# Shaping a nanobody for a Wolbachia ankyrin repeat protein

A glutamate stands out at this site on a Wolbachia ankyrin repeat domain-containing protein, placing a negative charge beside a largely nonpolar helical surface. The structures and binding effects described here are a model's informed guesses, not measurements.

Target sequence: MTLDDFLKMLEEINDTSGLSKNNIVERIKIKLERIDLRRWEDSGFNINHIFTTHSDLDPVETTLLHFTAKSGYENIVITLIEYGAYVDAWDSDGCTPLHFAA

Starting nanobody: QVQLAESGGGLVQPGGSLRLSCSASGGIDNIELVGWYRQAPGKQRELVASIILKPIVSTNYADSVKGRFTISRDNVEKRVYLEMNNLKPEDTAVYYCNAYYSRAFYWGQGTQVTVSS

A model of the two together, with the target as the first chain:
């Protein structure tokens, strides 16, 4: 999945009404491409799973929380925290992966 | 960027009360989400309480603290508080303020809370 397609998928989910910790995993599953869905399934649908995306420069690999936080998808960020997504305790610079445009 | 500062920690007897405060330099007016986390020795850091500040204020609590802890915002001082009442030995931990602001998470350095006779 390209980075742009992955972020568009997340934006659609962020903008959908009724997002909650009870439905966020299923809403992501139905929009993932088969390869990404299988990889996530192999982790047990771990909410802290590292997704791999591709850009023109370098692969971007990080968690749903970091992808959505850097993109400003606030509804997903809040929902992931309520679900129990891990917030990195040692990230003191406040930045997520360098592959996002600030 | 944003620098967070916690205060209000200390040593207290069981049943006592403390009020933790979190302040932010540089961008406090635009903070969207503040959370209080705690980490006891040998345990994972856990969410204690959170407050959504925009667009509408909303609060959330861990089951272990419901009814005893209150998270709030002071709009004048631009601080987020955690009022902790009826404290128990199991509440002993380092408490951290976390803020979601400008697409990033920021952590404070932590404040120690010790509940012991």
């Amino acid at each position: 999945m390209t980075l742009d397609d992955f972020l568009k998928m997340l934006e659609e989910i962020n903008d959908t009404s009724g997002l909650s910790k009870n439905n966020i995993v299923e809403r992501i599953k139905i929009k993932l491409e088969r390869i990404d869905l299988r990889r996530w399934e192999d982790s047990g649908f771990n909410i802290n799973h590292i997704f791999t995306t591709h850009s023109d420069l370098d692969p971007v690999e990080t968690t749903l929380l970091h992808f959505t936080a850097k993109s400003g998808y606030e509804n997903i960020v809040i929902t992931l925290i309520e679900y129990g997504a891990y917030v990195d305790a040692w990230d003191s610079d406040g930045c997520t992966p360098l592959h996002f445009a600030a | 960027q944003v620098q967070l500062a916690e205060s209000g920690g200390g040593l207290v007897q069981p049943g006592g009360s403390l009020r933790l405060s979190c302040s932010a330099s540089g961008g406090i007016d635009n903070i969207e989400l503040v959370g209080w986390y705690r980490q006891a020795p040998g345990k994972q850091r856990e969410l204690v309480a959170s407050i959504i500040l925009k667009p509408i204020v909303s609060t959330n609590y861990a089951d272990s603290v419901k009814g005893r802890f209150t998270i709030s915002r002071d709009n004048v001082e631009k601080r987020v508080y955690l009022e902790m009442n009826n404290l128990k030995p199991e509440d002993t931990a380092v408490y951290y303020c976390n803020a979601y602001y400008s697409r990033a998470f920021y952590w404070g350095q932590g404040t120690q809370v010790t509940v012991s006779s």

Numbering runs sequentially along each chain, not by an antibody scheme. Mutations always belong to the binder. Each mutant is built on and compared with the reference, the best design so far.

## 1. E32V, N98W

Binder E32 sits in CDR1 near the like charge of target E74, while N98 in CDR3 grazes target V87. Do valine and tryptophan suit these places?

Result: The mutant is predicted to bind more tightly and becomes the reference. The binder repositions, with V32 against target E74 and I78 and W98 against target I81. Framework residues Y37 and R45 gain a hydrogen bond and a salt bridge, respectively. Relieved repulsion and added nonpolar contact may both contribute.

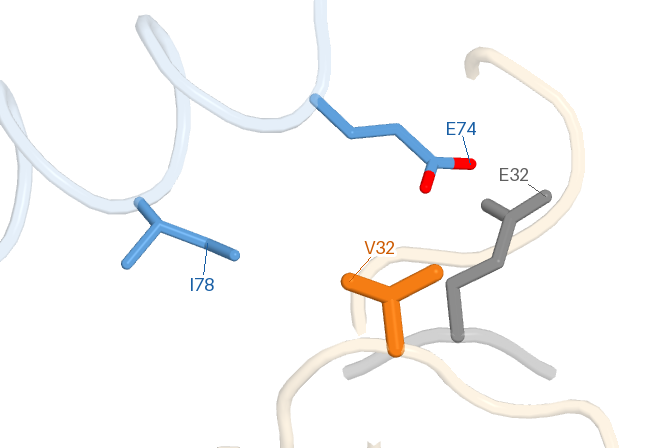
E32V beside target E74 and I78, with the old side chain gray, the new one orange and target residues blue. In every panel, a dashed line is a polar contact in that particular model; the text goes by what most predictions agree on, which may be fewer bonds.

## 2. S58F, F105M

S58 in CDR2 brushes target E82, and F105 in CDR3 covers target L65, A69 and V87. What happens when the aromatic ring changes places?

Result: Predicted affinity decreases. F58 finds no stable partner, M105 trades target A69 for W90, and Y37 loses its hydrogen bond as the binder moves. Flexible methionine may fill this patch less well.

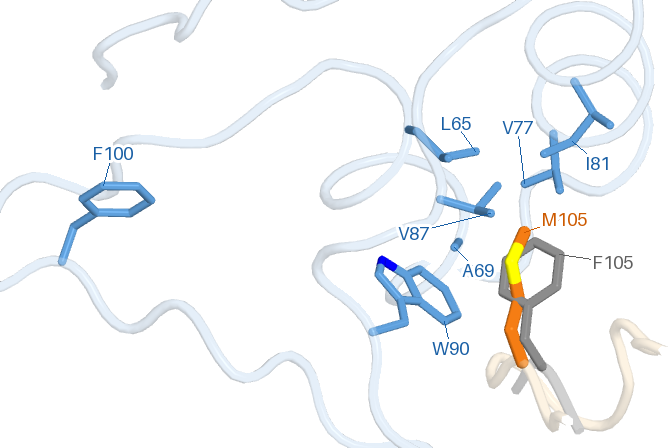
F105M near target L65, A69, V87 and W90.

## 3. S50W, I52K, R103W

In CDR2, S50 skims target I81 and I52 meets I78, while R103 in CDR3 lies along target K70, S71 and G72. How do two tryptophans and a lysine fare?

Result: The combination is computed to be unfavorable. W50 reaches target I81 and K52 keeps I78, but W103 loses K70. Placing a charge against nonpolar I78 may also be costly.

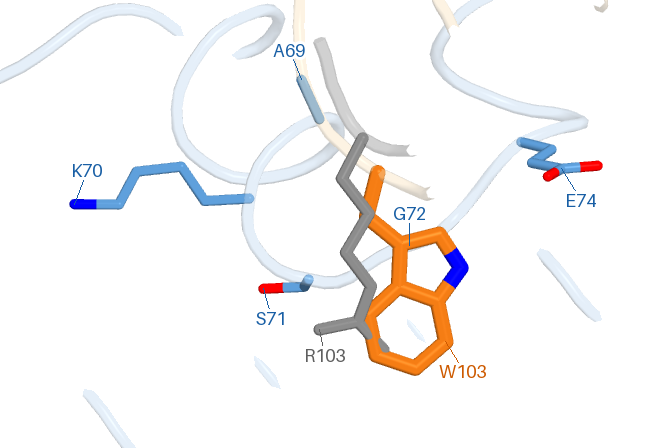
R103W beside target K70, S71 and G72.

## 4. R103D, A104Y

R103 follows target residues K70 to G72, while its neighbor A104 has no lasting contact. What do aspartate and tyrosine bring?

Result: Predicted affinity decreases sharply. The binder shifts, and although Y104 meets target D93, D103 hardly reaches the target. Aspartate is probably too short to replace arginine's contacts.

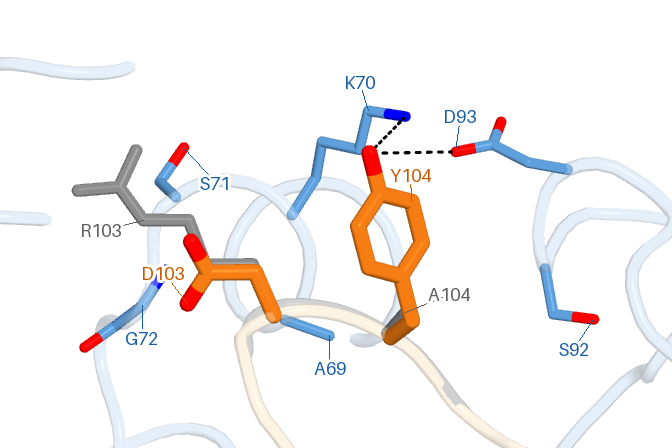
R103D and A104Y near target K70, G72 and D93, with the old binder overlaid on the new pose.

## 5. V32I, I52L, S58I

V32 contacts target E74 and I78, I52 shares I78, and S58 grazes target E82. Does a different set of branched side chains matter?

Result: This mutant is predicted to bind more weakly. L52 retains target I78, I32 loses it, and I58 makes no consistent contact. Shape may matter more here than added hydrophobicity.

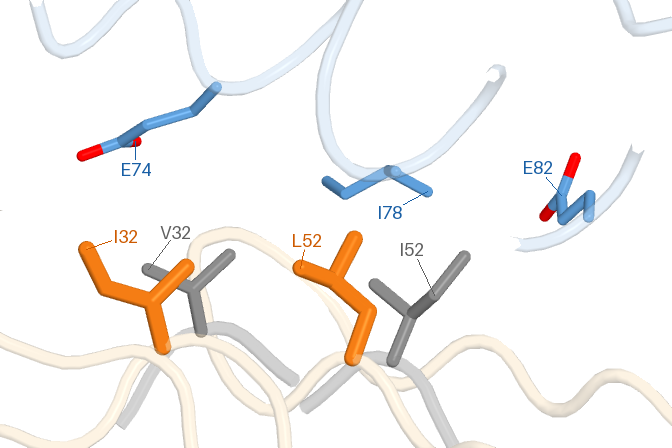
V32I and I52L near target E74 and I78.

## 6. V32Y, Y100N

V32 rests on target E74 and I78. Y100 in CDR3 lies against target A69 and V77 and hydrogen-bonds to the A69 backbone. What if tyrosine moves to position 32, leaving asparagine behind?

Result: Binding is predicted to be much weaker, and the binder cannot be placed reliably. Asparagine likely lacks tyrosine's reach, though Y32 could also crowd the helix.

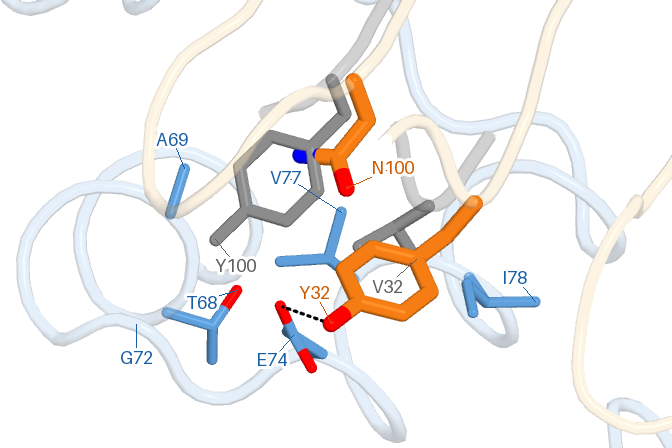
Y100N and V32Y near target A69, E74, V77 and I78.

## 7. Y100I, R103Q, F105L

These CDR3 residues together cover target L65, A69 to G72, V77 and V87. How do smaller replacements perform?

Result: They are computed to be strongly unfavorable, leaving the binding position uncertain. Losing two rings and a hydroxyl plausibly undermines the interface.

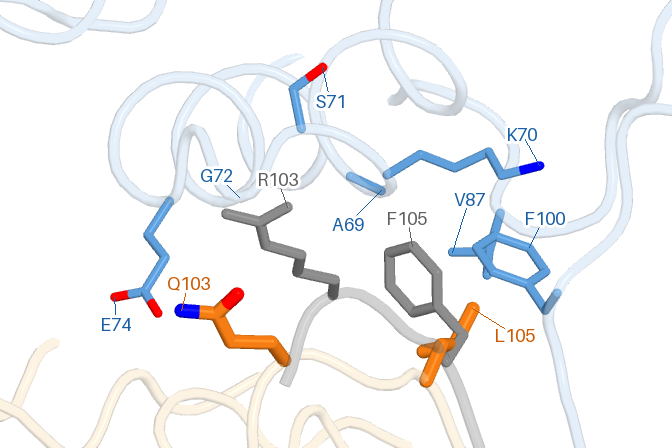
R103Q and F105L near target K70, G72 and V87, with the mutant overlaid on the earlier pose.

## 8. L33R, S58D, Y100W

L33 in CDR1 touches target I81, S58 skims E82, and Y100 bonds to the target's A69 backbone. What do two charges and a larger ring do?

Result: Predicted affinity falls steeply, and no dependable pose emerges. Tryptophan lacks the hydroxyl, while R33 and D58 may put charges beside a nonpolar and an acidic neighbor, respectively.

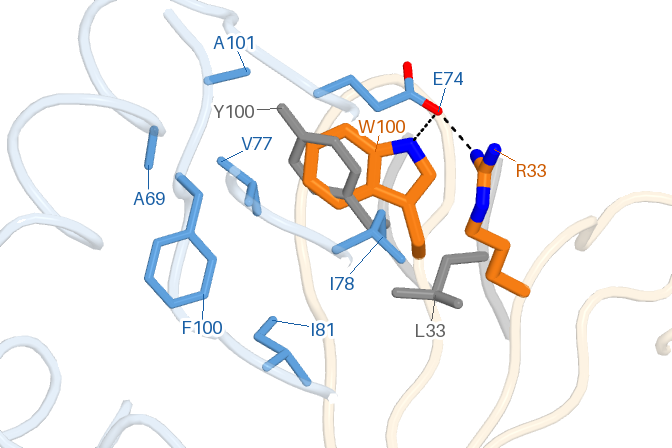
Y100W and L33R near target A69, V77 and I81.

## 9. L33E, R103W

L33 leans on target I81, and R103 on target K70 to G72. Are glutamate and tryptophan a match for them?

Result: The mutant is predicted to bind far more weakly, without a trustworthy pose. Mutant 3 keeps its pose with R103W, so suspicion falls on the charge beside target I81.

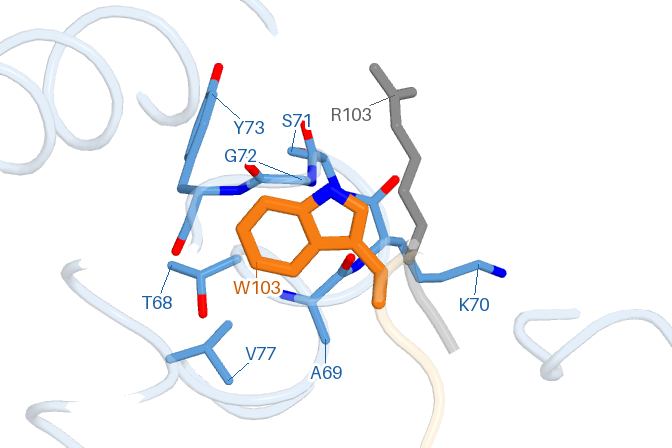
R103W near target K70, S71 and G72, with the mutant overlaid on the earlier pose.

## 10. L33I, K54R, A104R

L33 contacts target I81, while K54 in CDR2 and A104 have no regular partners. What follows from an isoleucine and two arginines?

Result: Predicted affinity increases, making this the reference. I33 keeps target I81, and R54 and R104 form salt bridges with target E74 and D93, although binder R45 loses its bridge to target D88. The new charge pairs offer a likely explanation, but no mutation is tested alone.

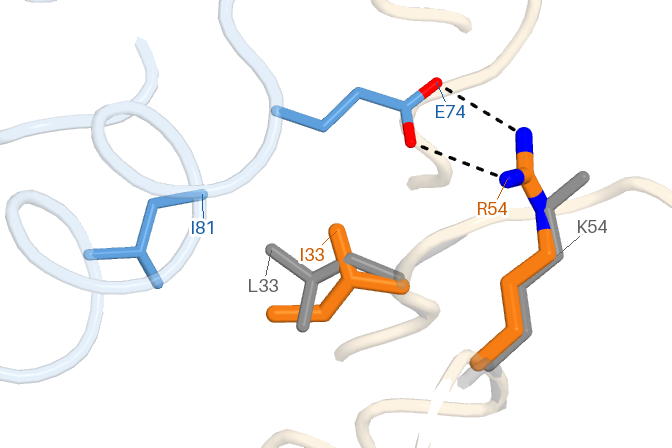
L33I and K54R beside target I81 and E74, with the old binder overlaid on the new pose.

## 11. I52N, Y100G, Y106I

I52 now touches target I78 and E82, Y100 holds target A69 and V77, and Y106 in CDR3 has no stable contact. How does the binder respond?

Result: The changes are computed to be highly unfavorable, and the pose becomes uncertain. Glycine removes the whole Y100 side chain and may loosen the loop.

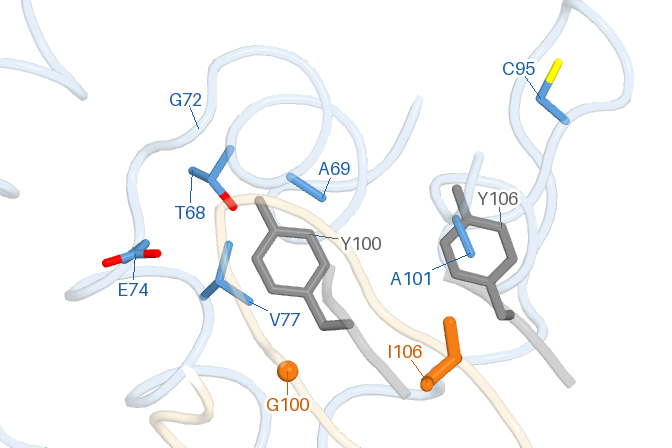
Y100G and Y106I with target A69, V77 and C95.

## 12. S58G, Y100I, Y106R

Of these positions, only Y100 engages the target substantially, at A69 and V77. What is the effect of replacing all three?

Result: Predicted affinity drops greatly, with no reliable placement. Because the other two residues make so little contact, Y100I is the likeliest cause.

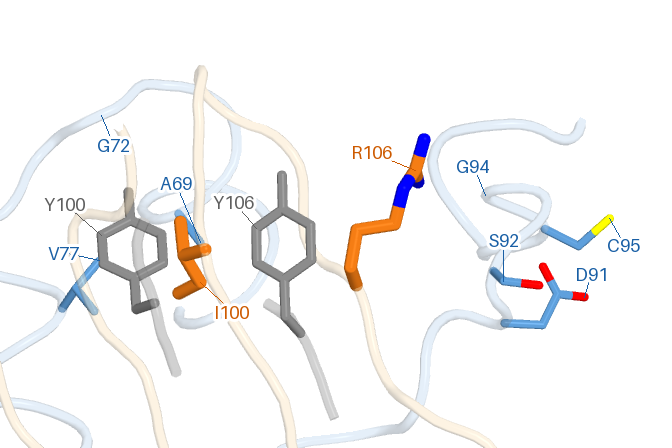
Y100I and Y106R with target A69, V77 and D91.

## 13. I52T, V57P, W98N

I52 meets target I78 and E82, V57 in CDR2 has no steady partner, and W98 covers target I81 and V87. What do threonine, proline and the original asparagine offer?

Result: The mutant is predicted to bind more tightly and becomes the reference. T52 keeps target I78, N98 only brushes V87, and P57 stays out of contact. Binder L47, N60 and F105 gain contacts with target I81, E82 and V77, respectively, while Y37 loses its hydrogen bond. Smaller side chains may let the surfaces settle together.

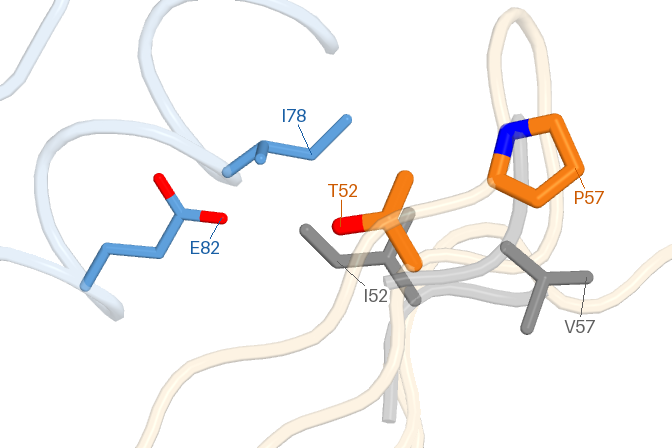
I52T and V57P with target I78 and E82.

## 14. Y100R, F105W

Y100 holds target A69 and V77, and F105 spans target L65, A69, V77, I81 and V87. How do arginine and tryptophan compare?

Result: Predicted affinity decreases markedly. R100 keeps the backbone hydrogen bond and pairs with target E74 but loses V77, while binder R54 loses its own bridge to E74. W105 gives up target L65 and A69 and reaches L98 as the binder shifts. The hydrogen bond alone seems insufficient.

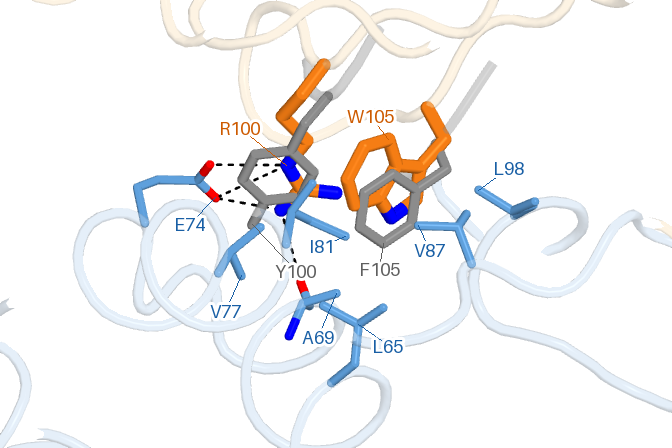
F105W and Y100R among target A69, E74, V77 and L98.

## 15. V32I, S50N, R54K

V32 touches target E74 and I78, S50 skims I81 and E82, and R54 pairs with target E74. Do conservative substitutions make a difference?

Result: They are computed to be unfavorable. I32 and N50 keep similar contacts, but K54 forms no salt bridge, and binder W107 loses a hydrogen bond to target D88. Arginine's longer reach probably matters.

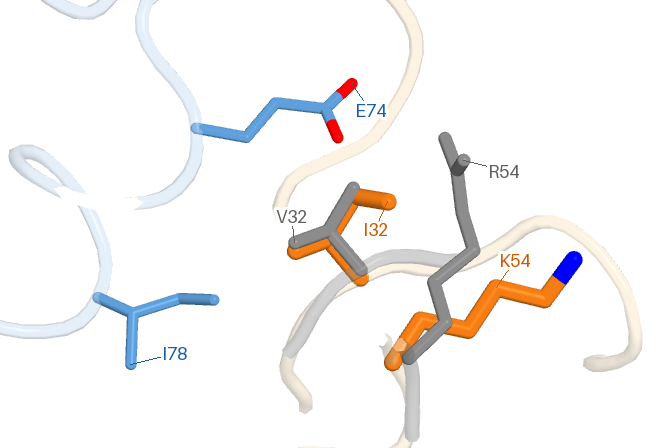
V32I and R54K beside target E74 and I78.

## 16. R54N, Y100A, R103M

R54 pairs with target E74, Y100 bonds to A69, and R103 lines target K70 to G72. What happens with shorter, neutral side chains?

Result: Much weaker binding is predicted, and the pose is unresolved. Removing a salt bridge and the tyrosine together probably costs too much.

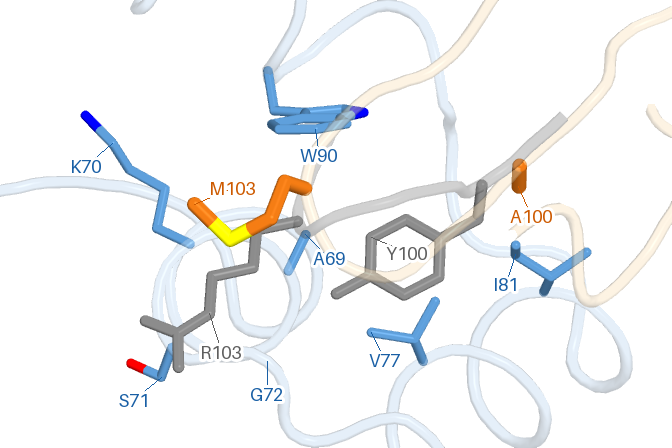
R103M and Y100A near target A69, K70, G72 and V77.

## 17. V32K, Y100H, F105V

V32 adjoins target E74 and I78, while Y100 and F105 share target A69 and V77. How do lysine, histidine and valine fit?

Result: The set is computed to be very unfavorable, with no convincing pose. Any attraction between K32 and target E74 apparently cannot offset the smaller CDR3 side chains.

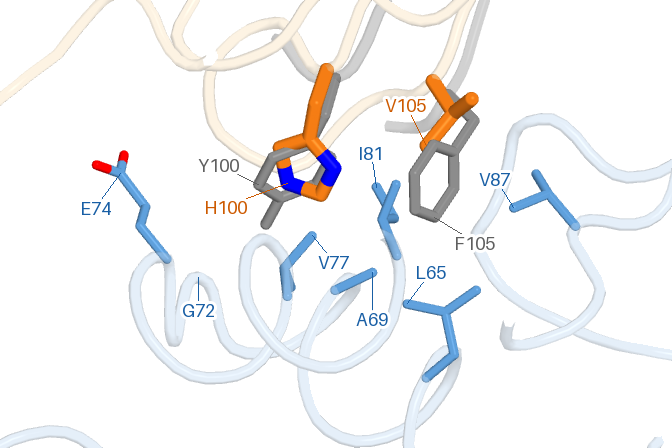
F105V and Y100H near target A69, V77 and V87, with the mutant overlaid on the earlier pose.

## 18. V32I, N98Q

V32 contacts target E74 and I78, and N98 grazes target V87. What does one extra carbon at each position do?

Result: Predicted affinity decreases. I32 keeps both partners and Q98 lightly touches target I81 and V87, so the contacts do not explain the loss.

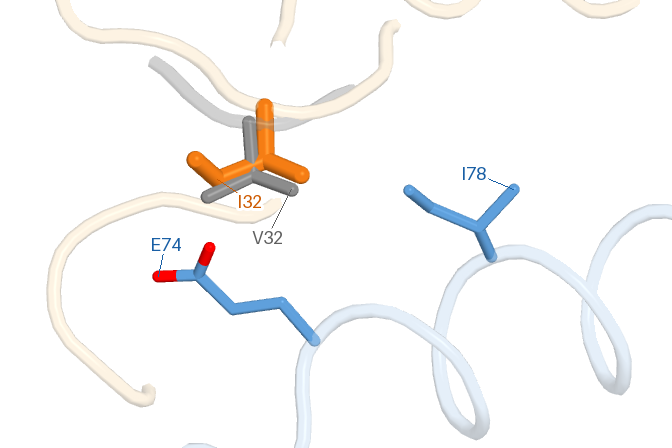
V32I beside target E74 and I78.

## 19. R54G, Y100R, F105V

R54 bridges to target E74, while Y100 and F105 cover the patch around target A69 and V77. What if arginine moves to position 100, with glycine and valine at the others?

Result: The mutant is predicted to bind far more weakly and cannot be positioned with confidence. Arginine probably cannot make up for two missing rings.

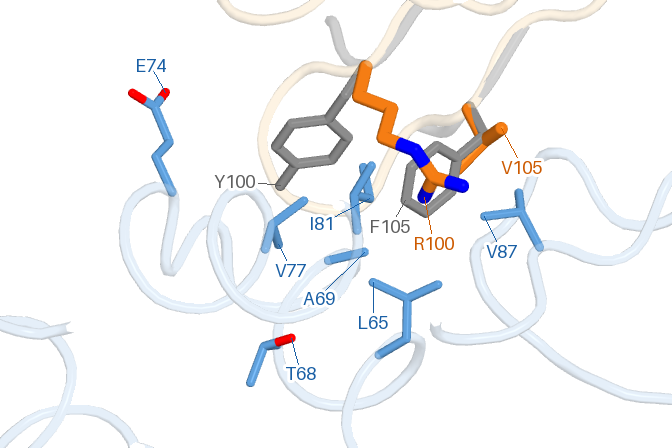
Y100R and F105V near target A69, E74 and V77, with the mutant overlaid on the earlier pose.

## The final design

Mutant 13 is the best overall, carrying E32V, L33I, I52T, K54R, V57P and A104R. It has a confidently modelled interface and is predicted to bind much more tightly than the start.

Final nanobody: QVQLAESGGGLVQPGGSLRLSCSASGGIDNIVIVGWYRQAPGKQRELVASITLRPIPSTNYADSVKGRFTISRDNVEKRVYLEMNNLKPEDTAVYYCNAYYSRRFYWGQGTQVTVSS

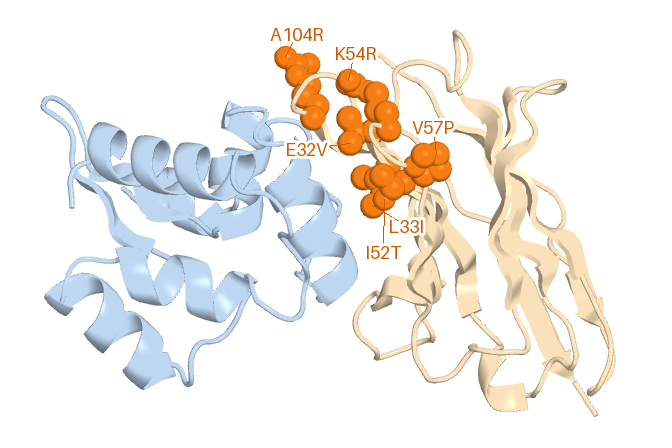
The final complex, with the target pale blue, the binder pale orange and side chains that differ from the start as orange spheres.

## What the target wants

The predictions favor an aromatic core in CDR3: Y100 to reach the target's A69 backbone and cover V77, and F105 to span the nonpolar patch from target L65 to V87. Every mutant lacking either fares worse, though always alongside other mutations. The long R103 side chain follows target K70 to G72, and framework Y37, L47, N60 and W107 complete the interface.

Around target I78 and I81, the predictions favor compact, uncharged binder residues such as V32, I33 and T52, with R54 reaching target E74. They argue against an acid facing E74, charge at binder position 33, isoleucine at 32 and bulk added merely to gain contacts, although these patterns all come from combined mutations.